# Reading a nanobody interface on a YlmC/YmxH family sporulation protein

The target is a YlmC/YmxH family sporulation protein from Bacillota, and the chain used here may be only one domain of it. The binder is a nanobody of 116 residues. Both chains are numbered sequentially as shown, so the nanobody numbers follow no antibody scheme.

Target sequence: MRICSVNELKNKEVINLCDGSRLGYVSDIEIDLDCGSVISLLVPGDARLFSFGKCELIRVLWCDIERIGDDVILVRKQLPSGELNGDNRNKR

Starting nanobody: EVQLVESGGGLVQAGGSLRLSCAASGSIENVLNLGWYRQAPGKQRVVVASIYSDDDTYYSNSVKGRFTISRDNAKNTVYLQMNSLKPEDTAVYYCWLLPSVNEQYWGQGTQVTVSS

Backbone model:
Amino acid sequence: MRICSVNELKNKEVINLCDGSRLGYVSDIEIDLDCGSVISLLVPGDARLFSFGKCELIRVLWCDIERIGDDVILVRKQLPSGELNGDNRNKR
Amino acid sequence: EVQLVESGGGLVQAGGSLRLSCAASGSIENVLNLGWYRQAPGKQRVVVASIYSDDDTYYSNSVKGRFTISRDNAKNTVYLQMNSLKPEDTAVYYCWLLPSVNEQYWGQGTQVTVSS
């Protein structure tokens, strides 16, 4: 059983193995209150669009996580177009 | 700093095979992830196949059963055996190495062209 605090998660950078991009650091999580399970990690999007106090959050589903290391979270989040993915079913 | 040099690309007829090689200037044994990405004209670069340090492998759905990734840690070399090639496989193929979260290295790319 591996245990990780939320503060420890927030110190890890998320890298999308689908395209090699750095998504950023975990800022929040979403929890299913009925069962206590983590559903997703939230990662800030493009901070340059931080106008009017808005920041786009990237939602990374727990099932998209491949590995959680000491400093990194490796994920396979489907890219936003069917033309570039290797999966015949679009995942979001 | 690690340098990556790809070789083995070229022109091949559909149904044919190619083997790509990527020579790294440093150790590839204990990296977080390494592998091959490709970029077709007008498309974004996407993963083809990759290997973790424990030799667990990943293949995109479009290449499963046709492509095989492998490595030789003693030679610091990563390979991609590409069989049953299709015109849709036409792209520039890039070697990629992720030693740690703060380090990413990309090769210059090698062109693979599959004629119908």

The site is mostly a strand surface with loops at its edge. Target residues Ile15, Leu17, Val72 and Leu74 give it a greasy character, while Glu13, Arg22, Glu66, Arg67 and Arg76 place charges around them.

In the starting pose, the binder's framework residue Tyr37 hydrogen-bonds to the backbone of target Leu17, and binder Val47 pairs backbone to backbone with target Cys18. In CDR2, Asp54 and Asp56 form salt bridges with target Arg67, and Tyr58 rests on target Arg76. In CDR3, Trp96 covers target Leu17 and Gly20, Leu98 meets target Ile15, and the side chain of Gln104 hydrogen-bonds to the backbone of target Gly20.

Each variant below is built on the best design so far, called the parent. All structures and effects here come from a prediction model, not from measurement, and real binding may differ.

## 1. Asn33Val, Tyr52Phe and Val101Pro

The binder with Asn33Val (CDR1), Tyr52Phe (CDR2) and Val101Pro (CDR3) should bind the target more avidly than the parent, and all three edits carry forward. Asn33 only grazes target Leu17, whereas Val33 settles against Leu74. Tyr52 hydrogen-bonds to Glu66 and lies on Arg67 and Leu74; Phe52 gives up that bond and touches Leu17, Glu66 and Arg67. Val101 contacts Glu13 and Val72 and makes a backbone hydrogen bond to Arg22, while Pro101 meets only Asp71. Nonpolar side chains beside the target's leucines may be what helps, but the three edits cannot be separated.

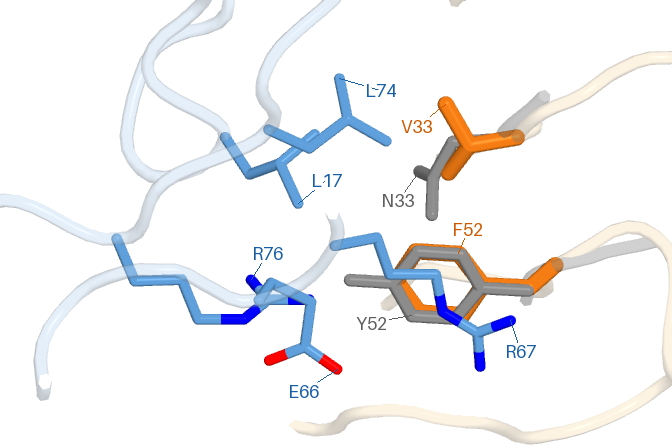
Close-up of Tyr52Phe and Asn33Val near target Leu17, Glu66, Arg67, Leu74 and Arg76, with the old side chains in gray, the new ones in orange and the target's residues in blue. These views use one predicted model apiece and draw its polar contacts as dashes; the discussion ignores those that don't recur across predictions.

## 2. Val33Ile, Phe52Tyr and Leu98Ile

Val33Ile, Phe52Tyr and Leu98Ile together: binder likely far looser than the parent, which stays as it was. In the parent, Val33 touches target Leu74, Phe52 covers Leu17, Glu66 and Arg67, and Leu98 sits on Ile15. With the edits, the model no longer places the binder with any confidence, so there are no new contacts to read. All three changes are modest in size and character, and the contacts do not explain so large a predicted loss.

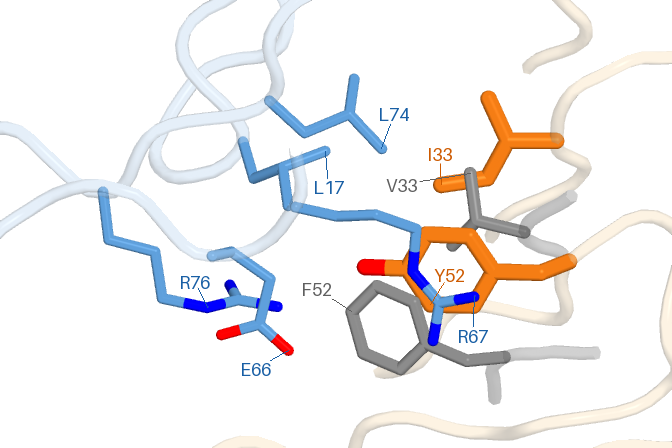
Close-up of Phe52Tyr and Val33Ile with target residues Leu17, Glu66, Arg67, Leu74 and Arg76.

## 3. Asp54Glu, Tyr58Arg and Asn102Ile

Under Asp54Glu, Tyr58Arg and Asn102Ile, predicted binding to the target is far worse, and the parent is kept. Before the edits, Asp54 holds a salt bridge with target Arg67, Tyr58 rests on Arg76, and Asn102 lightly touches Glu13, Arg22 and Tyr25. Afterwards the predicted pose is too uncertain to interpret. One likely cost is Arg58, which would bring a second positive charge up to Arg76, though the other two edits may share the blame.

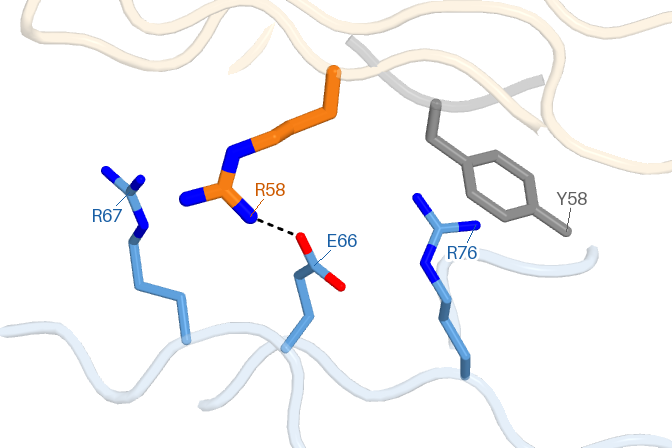
Close-up of Tyr58Arg with target residues Glu66, Arg67 and Arg76.

## 4. Phe52Val and Tyr58Phe

Consider Phe52Val with Tyr58Phe, a pair that is predicted to worsen binding greatly; neither edit is kept. Phe52 spans target Leu17, Glu66 and Arg67, and Tyr58 lies on Arg76. The variant has no trustworthy pose. Valine is nonpolar like phenylalanine but much smaller, so it probably cannot cover the same surface. Tyr58Phe removes only a hydroxyl, and its share of the effect is unknown.

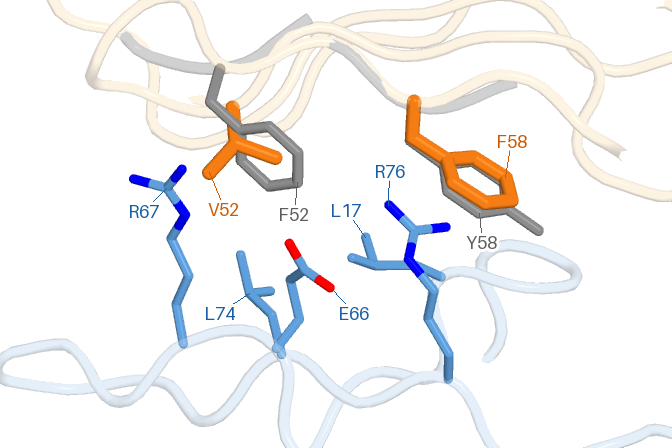
Close-up of Phe52Val and Tyr58Phe, the variant laid onto the earlier design's pose, with target residues Leu17, Glu66, Arg67, Leu74 and Arg76.

## 5. Leu32Phe and Pro101Tyr

The model suggests that Leu32Phe (CDR1) and Pro101Tyr (CDR3) leave affinity for the target higher than before, and both join the parent. Leu32 has only a light touch on target Val72, while Phe32 reaches Arg67, Gly69 and Leu74. At 101 the change runs the other way: Pro101 sits against Asp71, and Tyr101 makes only faint contact with Asp71 and Val72. The broader reach of the aromatic ring at 32 fits the result, but the pair was not split.

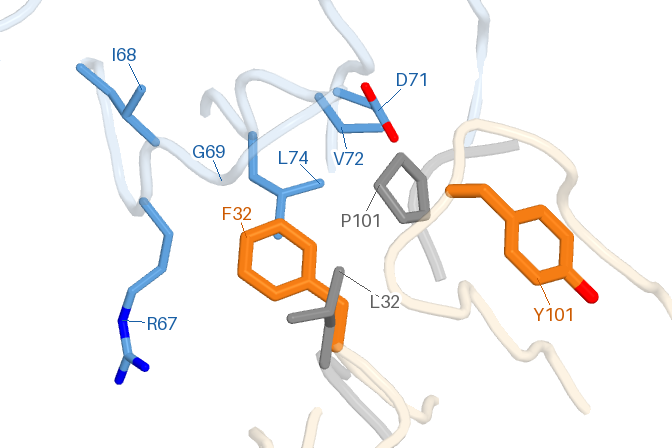
Close-up of Leu32Phe and Pro101Tyr with target residues Arg67, Ile68, Gly69, Asp71, Val72 and Leu74.

## 6. Phe32Ile, Pro99Arg and Asn102Gly

The binder with Phe32Ile, Pro99Arg and Asn102Gly should bind the target more avidly than the parent, so these edits carry forward. Ile32 keeps only light contact with target Val72 and Leu74, less than Phe32 had. Residue 99 has no steady target contact either way. Asn102 hydrogen-bonds to Glu13 and Tyr25, and its backbone to Arg22; Gly102 keeps only the backbone bond. Elsewhere, binder Tyr101 now rests on Asp71 and bonds to it through its backbone, and Trp96 regains Gly20, while Val33 leaves Leu74. These gains and losses do not clearly account for the improvement.

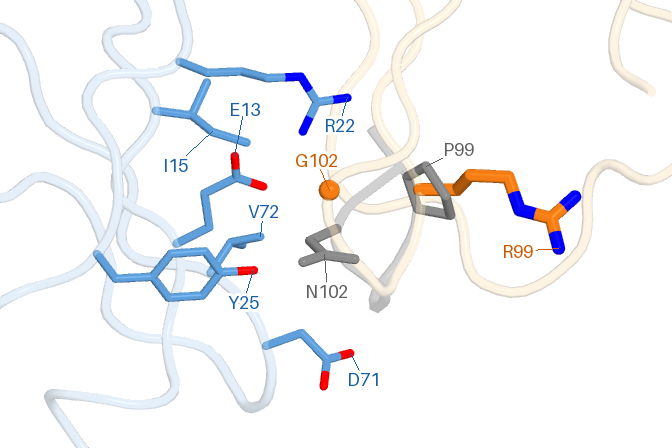
Close-up of Asn102Gly and Pro99Arg with target residues Glu13, Ile15, Arg22, Tyr25, Asp71 and Val72.

## 7. Phe52Glu, Ser100Gln and Gly102Trp

Phe52Glu, Ser100Gln and Gly102Trp together: binder likely far looser than the parent, which is retained. Phe52 covers target Leu17, Glu66 and Arg67, Ser100 brushes Asp71, and the backbone of Gly102 hydrogen-bonds to Arg22. None of the replacements can be placed reliably. A charged glutamate is probably a poor substitute for a ring beside Leu17, although the two CDR3 edits could also contribute.

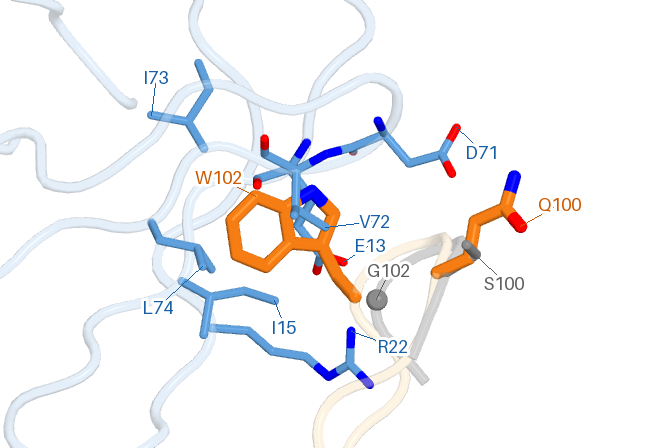
Close-up of Gly102Trp and Ser100Gln, the variant laid onto the earlier design's pose, with target residues Glu13, Ile15, Arg22, Asp71, Val72, Ile73 and Leu74.

## 8. Asp54Glu, Leu98Tyr and Tyr101Glu

Under Asp54Glu, Leu98Tyr and Tyr101Glu, predicted binding to the target is far worse, and the parent does not change. Here the new contacts can be read. Glu54 loses the salt bridge that Asp54 makes with target Arg67, despite having the same charge. Tyr98 keeps Ile15 and adds Val72, and Phe52 gains Leu74. Tyr101 contacts Asp71 and bonds to it through its backbone, but Glu101 retains only a faint touch. Like charges at Glu101 and Asp71 are a plausible part of the problem.

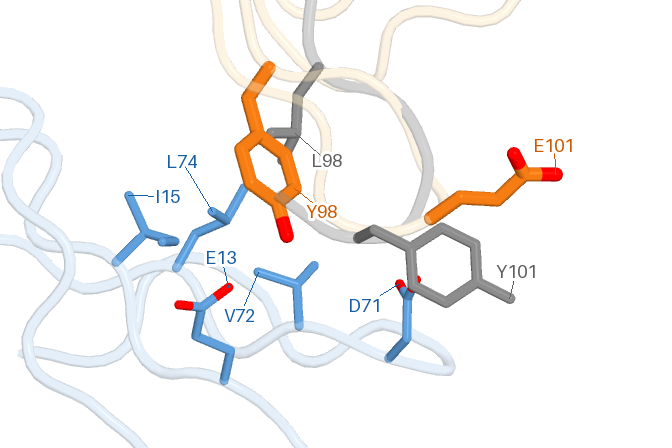
Close-up of Leu98Tyr and Tyr101Glu with target residues Glu13, Ile15, Asp71, Val72 and Leu74.

## 9. Leu98Gln, Gly102Tyr and Glu103Phe

Consider Leu98Gln, Gly102Tyr and Glu103Phe, which are together predicted to worsen binding greatly; none is kept. Gln98 still touches target Ile15, but with a polar group where leucine is nonpolar, which may cost something. Tyr102 contacts Asp71 and loses the backbone hydrogen bond that Gly102 makes to Arg22. Phe103 gives up the slight contact of Glu103 with Arg22. Binder Val33 gains Leu74 and Trp96 gains Ile15, while Tyr101 slips off Asp71.

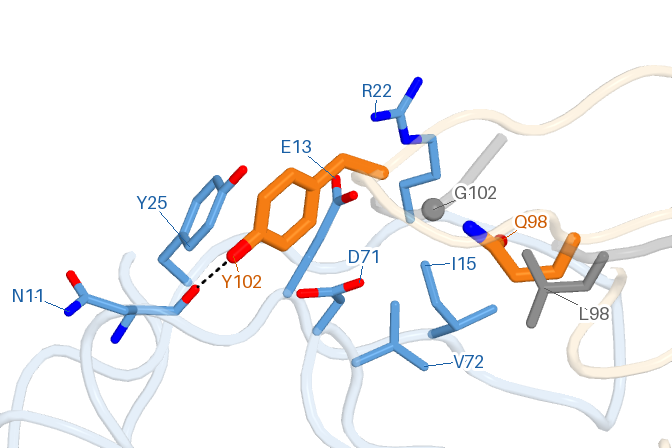
Close-up of Gly102Tyr and Leu98Gln with target residues Asn11, Glu13, Ile15, Arg22, Tyr25, Asp71 and Val72.

## 10. Tyr101Arg, Gly102Lys and Gln104Leu

The model suggests that Tyr101Arg, Gly102Lys and Gln104Leu leave affinity for the target higher than before, and all three enter the parent. Tyr101 deals only with target Asp71. The side chain of Arg101 hydrogen-bonds to Tyr25 and to the backbone of Asn11, and the residue also contacts Glu13 and Asp71; its backbone bonds to Arg22 and Asp71. Its positive charge suits those two acids, a likely contribution. Lys102 merely brushes Arg22, losing glycine's backbone bond. Leu104 gives up glutamine's bond to the backbone of Gly20 but covers Ile15 and Arg22. Trp96 now makes a bond to that Gly20 backbone and touches Ile15, Phe52 reaches Leu74, and Leu98 eases away from Ile15.

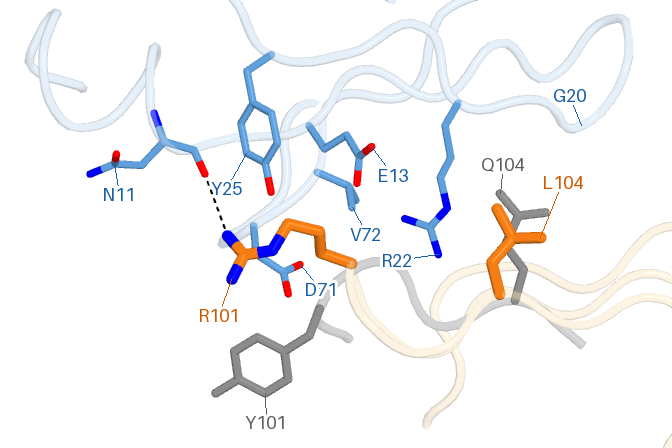
Close-up of Tyr101Arg and Gln104Leu with target residues Asn11, Glu13, Gly20, Arg22, Tyr25, Asp71 and Val72.

## 11. Tyr58Asp and Leu104Phe

The binder with Tyr58Asp and Leu104Phe should bind the target less avidly than the parent, a plain loss rather than a large one, and the parent stands. Asp58 forms a salt bridge with target Arg76, where Tyr58 simply rested on it. Phe104 meets the same Ile15 and Arg22 as Leu104. Leu98 returns to Ile15, but Phe52 loses Leu74 and Trp96 loses its hydrogen bond to the backbone of Gly20. Those losses may outweigh the added charge pair.

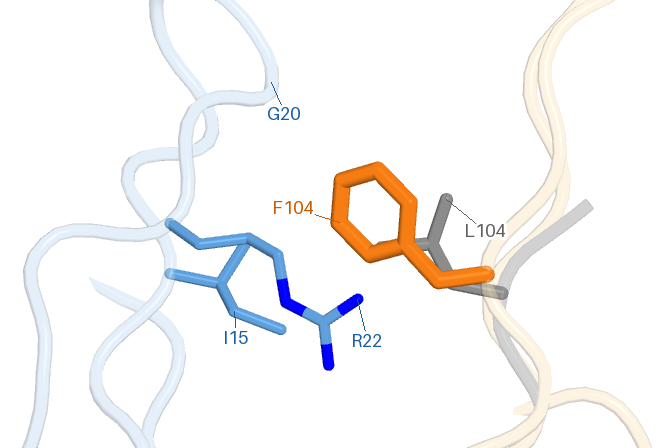
Close-up of Leu104Phe with target residues Ile15, Gly20 and Arg22.

## 12. Phe52Asn, Lys102Val and Glu103Gly

Phe52Asn, Lys102Val and Glu103Gly together: binder likely far looser than the parent, which remains in place. Phe52 covers target Leu17, Glu66, Arg67 and Leu74; Asn52 holds none of them steadily. Val102 loses even lysine's light touch on Arg22, and Gly103 stays marginal there. Binder Ser100 gains a hydrogen bond to Asp71, but Asp54 and Asp56 both lose their salt bridges with Arg67. Small, polar asparagine probably cannot replace the ring's nonpolar surface.

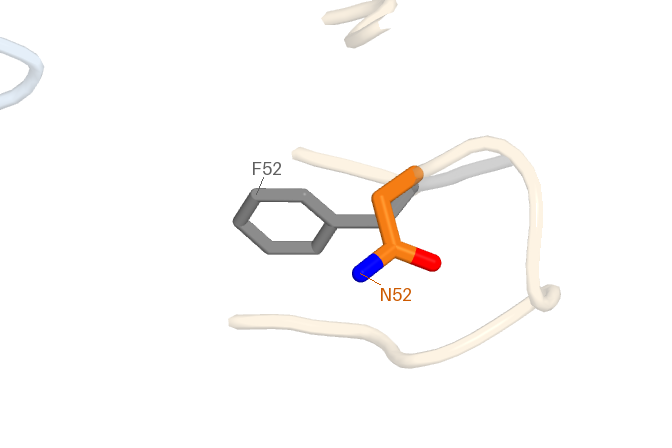
Close-up of Phe52Asn, the old binder laid onto the new pose, with no target residue close enough to be drawn.

## 13. Phe52Arg and Glu103Ser

Under Phe52Arg and Glu103Ser, predicted binding to the target is far worse, and neither edit is adopted. Phe52 again lies across target Leu17, Glu66, Arg67 and Leu74, and Glu103 lightly touches Arg22. The variant yields no dependable pose. Arg52 would put a positive charge near Arg67, a probable penalty that Glu66 nearby does not evidently offset.

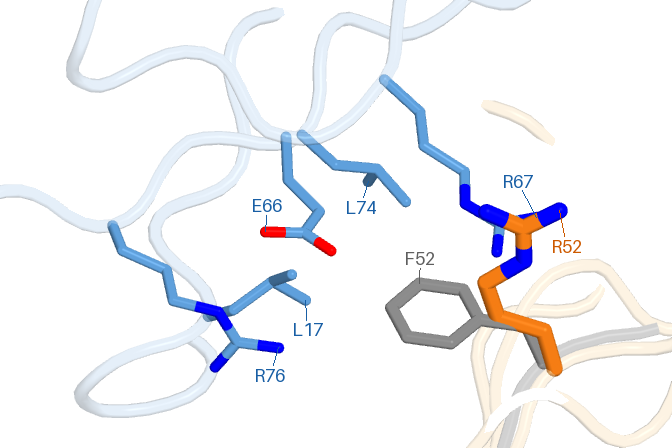
Close-up of Phe52Arg, the variant laid onto the earlier design's pose, with target residues Leu17, Glu66, Arg67, Leu74 and Arg76.

## 14. Tyr58Arg and Leu98Glu

Consider Tyr58Arg with Leu98Glu, a pair predicted to worsen binding greatly; the parent is unchanged. Tyr58 rests on target Arg76, and Leu98 lightly touches Ile15, Val72 and Leu74. The model finds no reliable arrangement for the replacements. Glu98 would set a charge among three nonpolar residues, which is likely unfavorable, and Arg58 would again face Arg76.

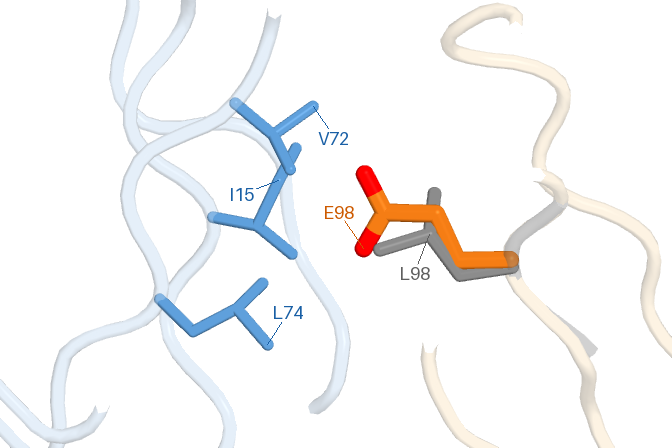
Close-up of Leu98Glu, the variant laid onto the earlier design's pose, with target residues Ile15, Val72 and Leu74.

## 15. Phe52Asp, Tyr58Trp and Trp96Tyr

The model suggests that Phe52Asp, Tyr58Trp and Trp96Tyr leave affinity for the target far lower than before, so the parent stays. Three contact residues change at once: Phe52 on target Leu17, Glu66, Arg67 and Leu74; Tyr58 on Arg76; and Trp96 on Ile15, Leu17 and Gly20, with its hydrogen bond to the backbone of Gly20. No confident contacts replace them. Short, charged Asp52 likely forfeits the ring's nonpolar cover, but the two aromatic swaps cannot be judged separately.

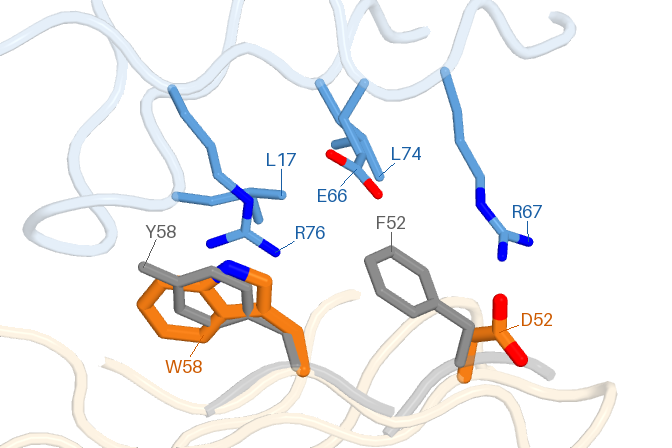
Close-up of Phe52Asp and Tyr58Trp, the variant laid onto the earlier design's pose, with target residues Leu17, Glu66, Arg67, Leu74 and Arg76.

## 16. Ser50Asp, Phe52Lys and Tyr58Leu

The binder with Ser50Asp, Phe52Lys and Tyr58Leu should bind the target far less avidly than the parent, and none of these edits is kept. Ser50 just reaches target Arg76, Tyr58 rests on that same arginine, and Phe52 covers Leu17, Glu66, Arg67 and Leu74. The new pose is too uncertain to give contacts. Lys52 probably suffers as Arg52 does, with a charge in place of a nonpolar ring, close to Arg67.

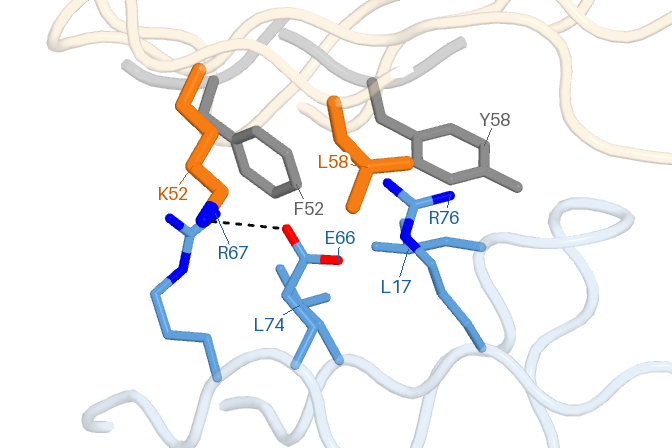
Close-up of Phe52Lys and Tyr58Leu with target residues Leu17, Glu66, Arg67, Leu74 and Arg76.

## The best design

The best design overall is the parent established by variant 10. It is predicted to bind far better than the starting nanobody, through a confidently modelled interface. It differs from the start by Leu32Ile, Asn33Val, Tyr52Phe, Pro99Arg, Val101Arg, Asn102Lys and Gln104Leu.

Final nanobody: EVQLVESGGGLVQAGGSLRLSCAASGSIENVIVLGWYRQAPGKQRVVVASIFSDDDTYYSNSVKGRFTISRDNAKNTVYLQMNSLKPEDTAVYYCWLLRSRKELYWGQGTQVTVSS

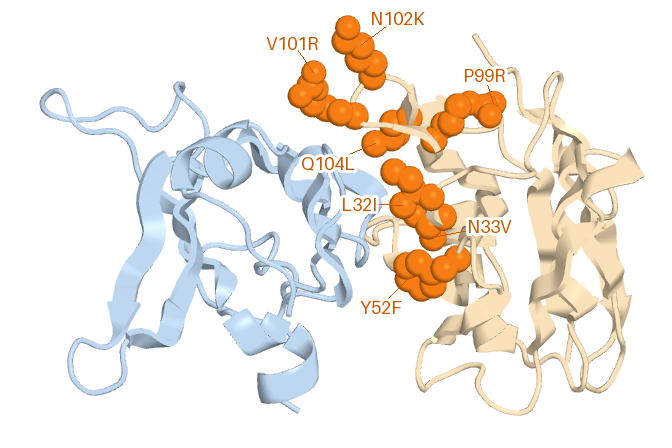
The whole final complex, with the target in pale blue, the binder in pale orange, and the side chains that differ from the start as orange spheres.

## What this target wants from a binder

The predictions favor a nonpolar aromatic ring at binder position 52, over target Leu17 and Leu74 and beside Glu66 and Arg67. Every replacement of Phe52 comes out far worse, whether tyrosine, valine, asparagine or a charged residue, although each arrives with other edits. Beside it, Asp54 and Asp56 pair with target Arg67. Glutamate at 54 appears only in much weaker variants, so the shorter acid looks preferable.

Position 58 favors tyrosine against target Arg76. Arginine there is best avoided, and even aspartate, which gains a salt bridge, sits in a weaker variant. In CDR3, Trp96 covers Ile15, Leu17 and Gly20 and is worth keeping; its one replacement, tyrosine, was tested only in company.

Position 101 favors a long, positively charged side chain that can reach Glu13, Tyr25 and Asp71, and glutamate there looks unwise. Position 104 favors leucine over Ile15 and Arg22, with phenylalanine seen only in a weaker pair. Leucine is the safest choice at 98, since isoleucine, tyrosine, glutamine and glutamate all accompany large predicted losses.

The framework contacts of Tyr37 and Val47 with Leu17 and Cys18 were never varied, so they are best left alone. Positions 32, 33, 99 and 102 changed along the way, but always in company, and their individual value remains open.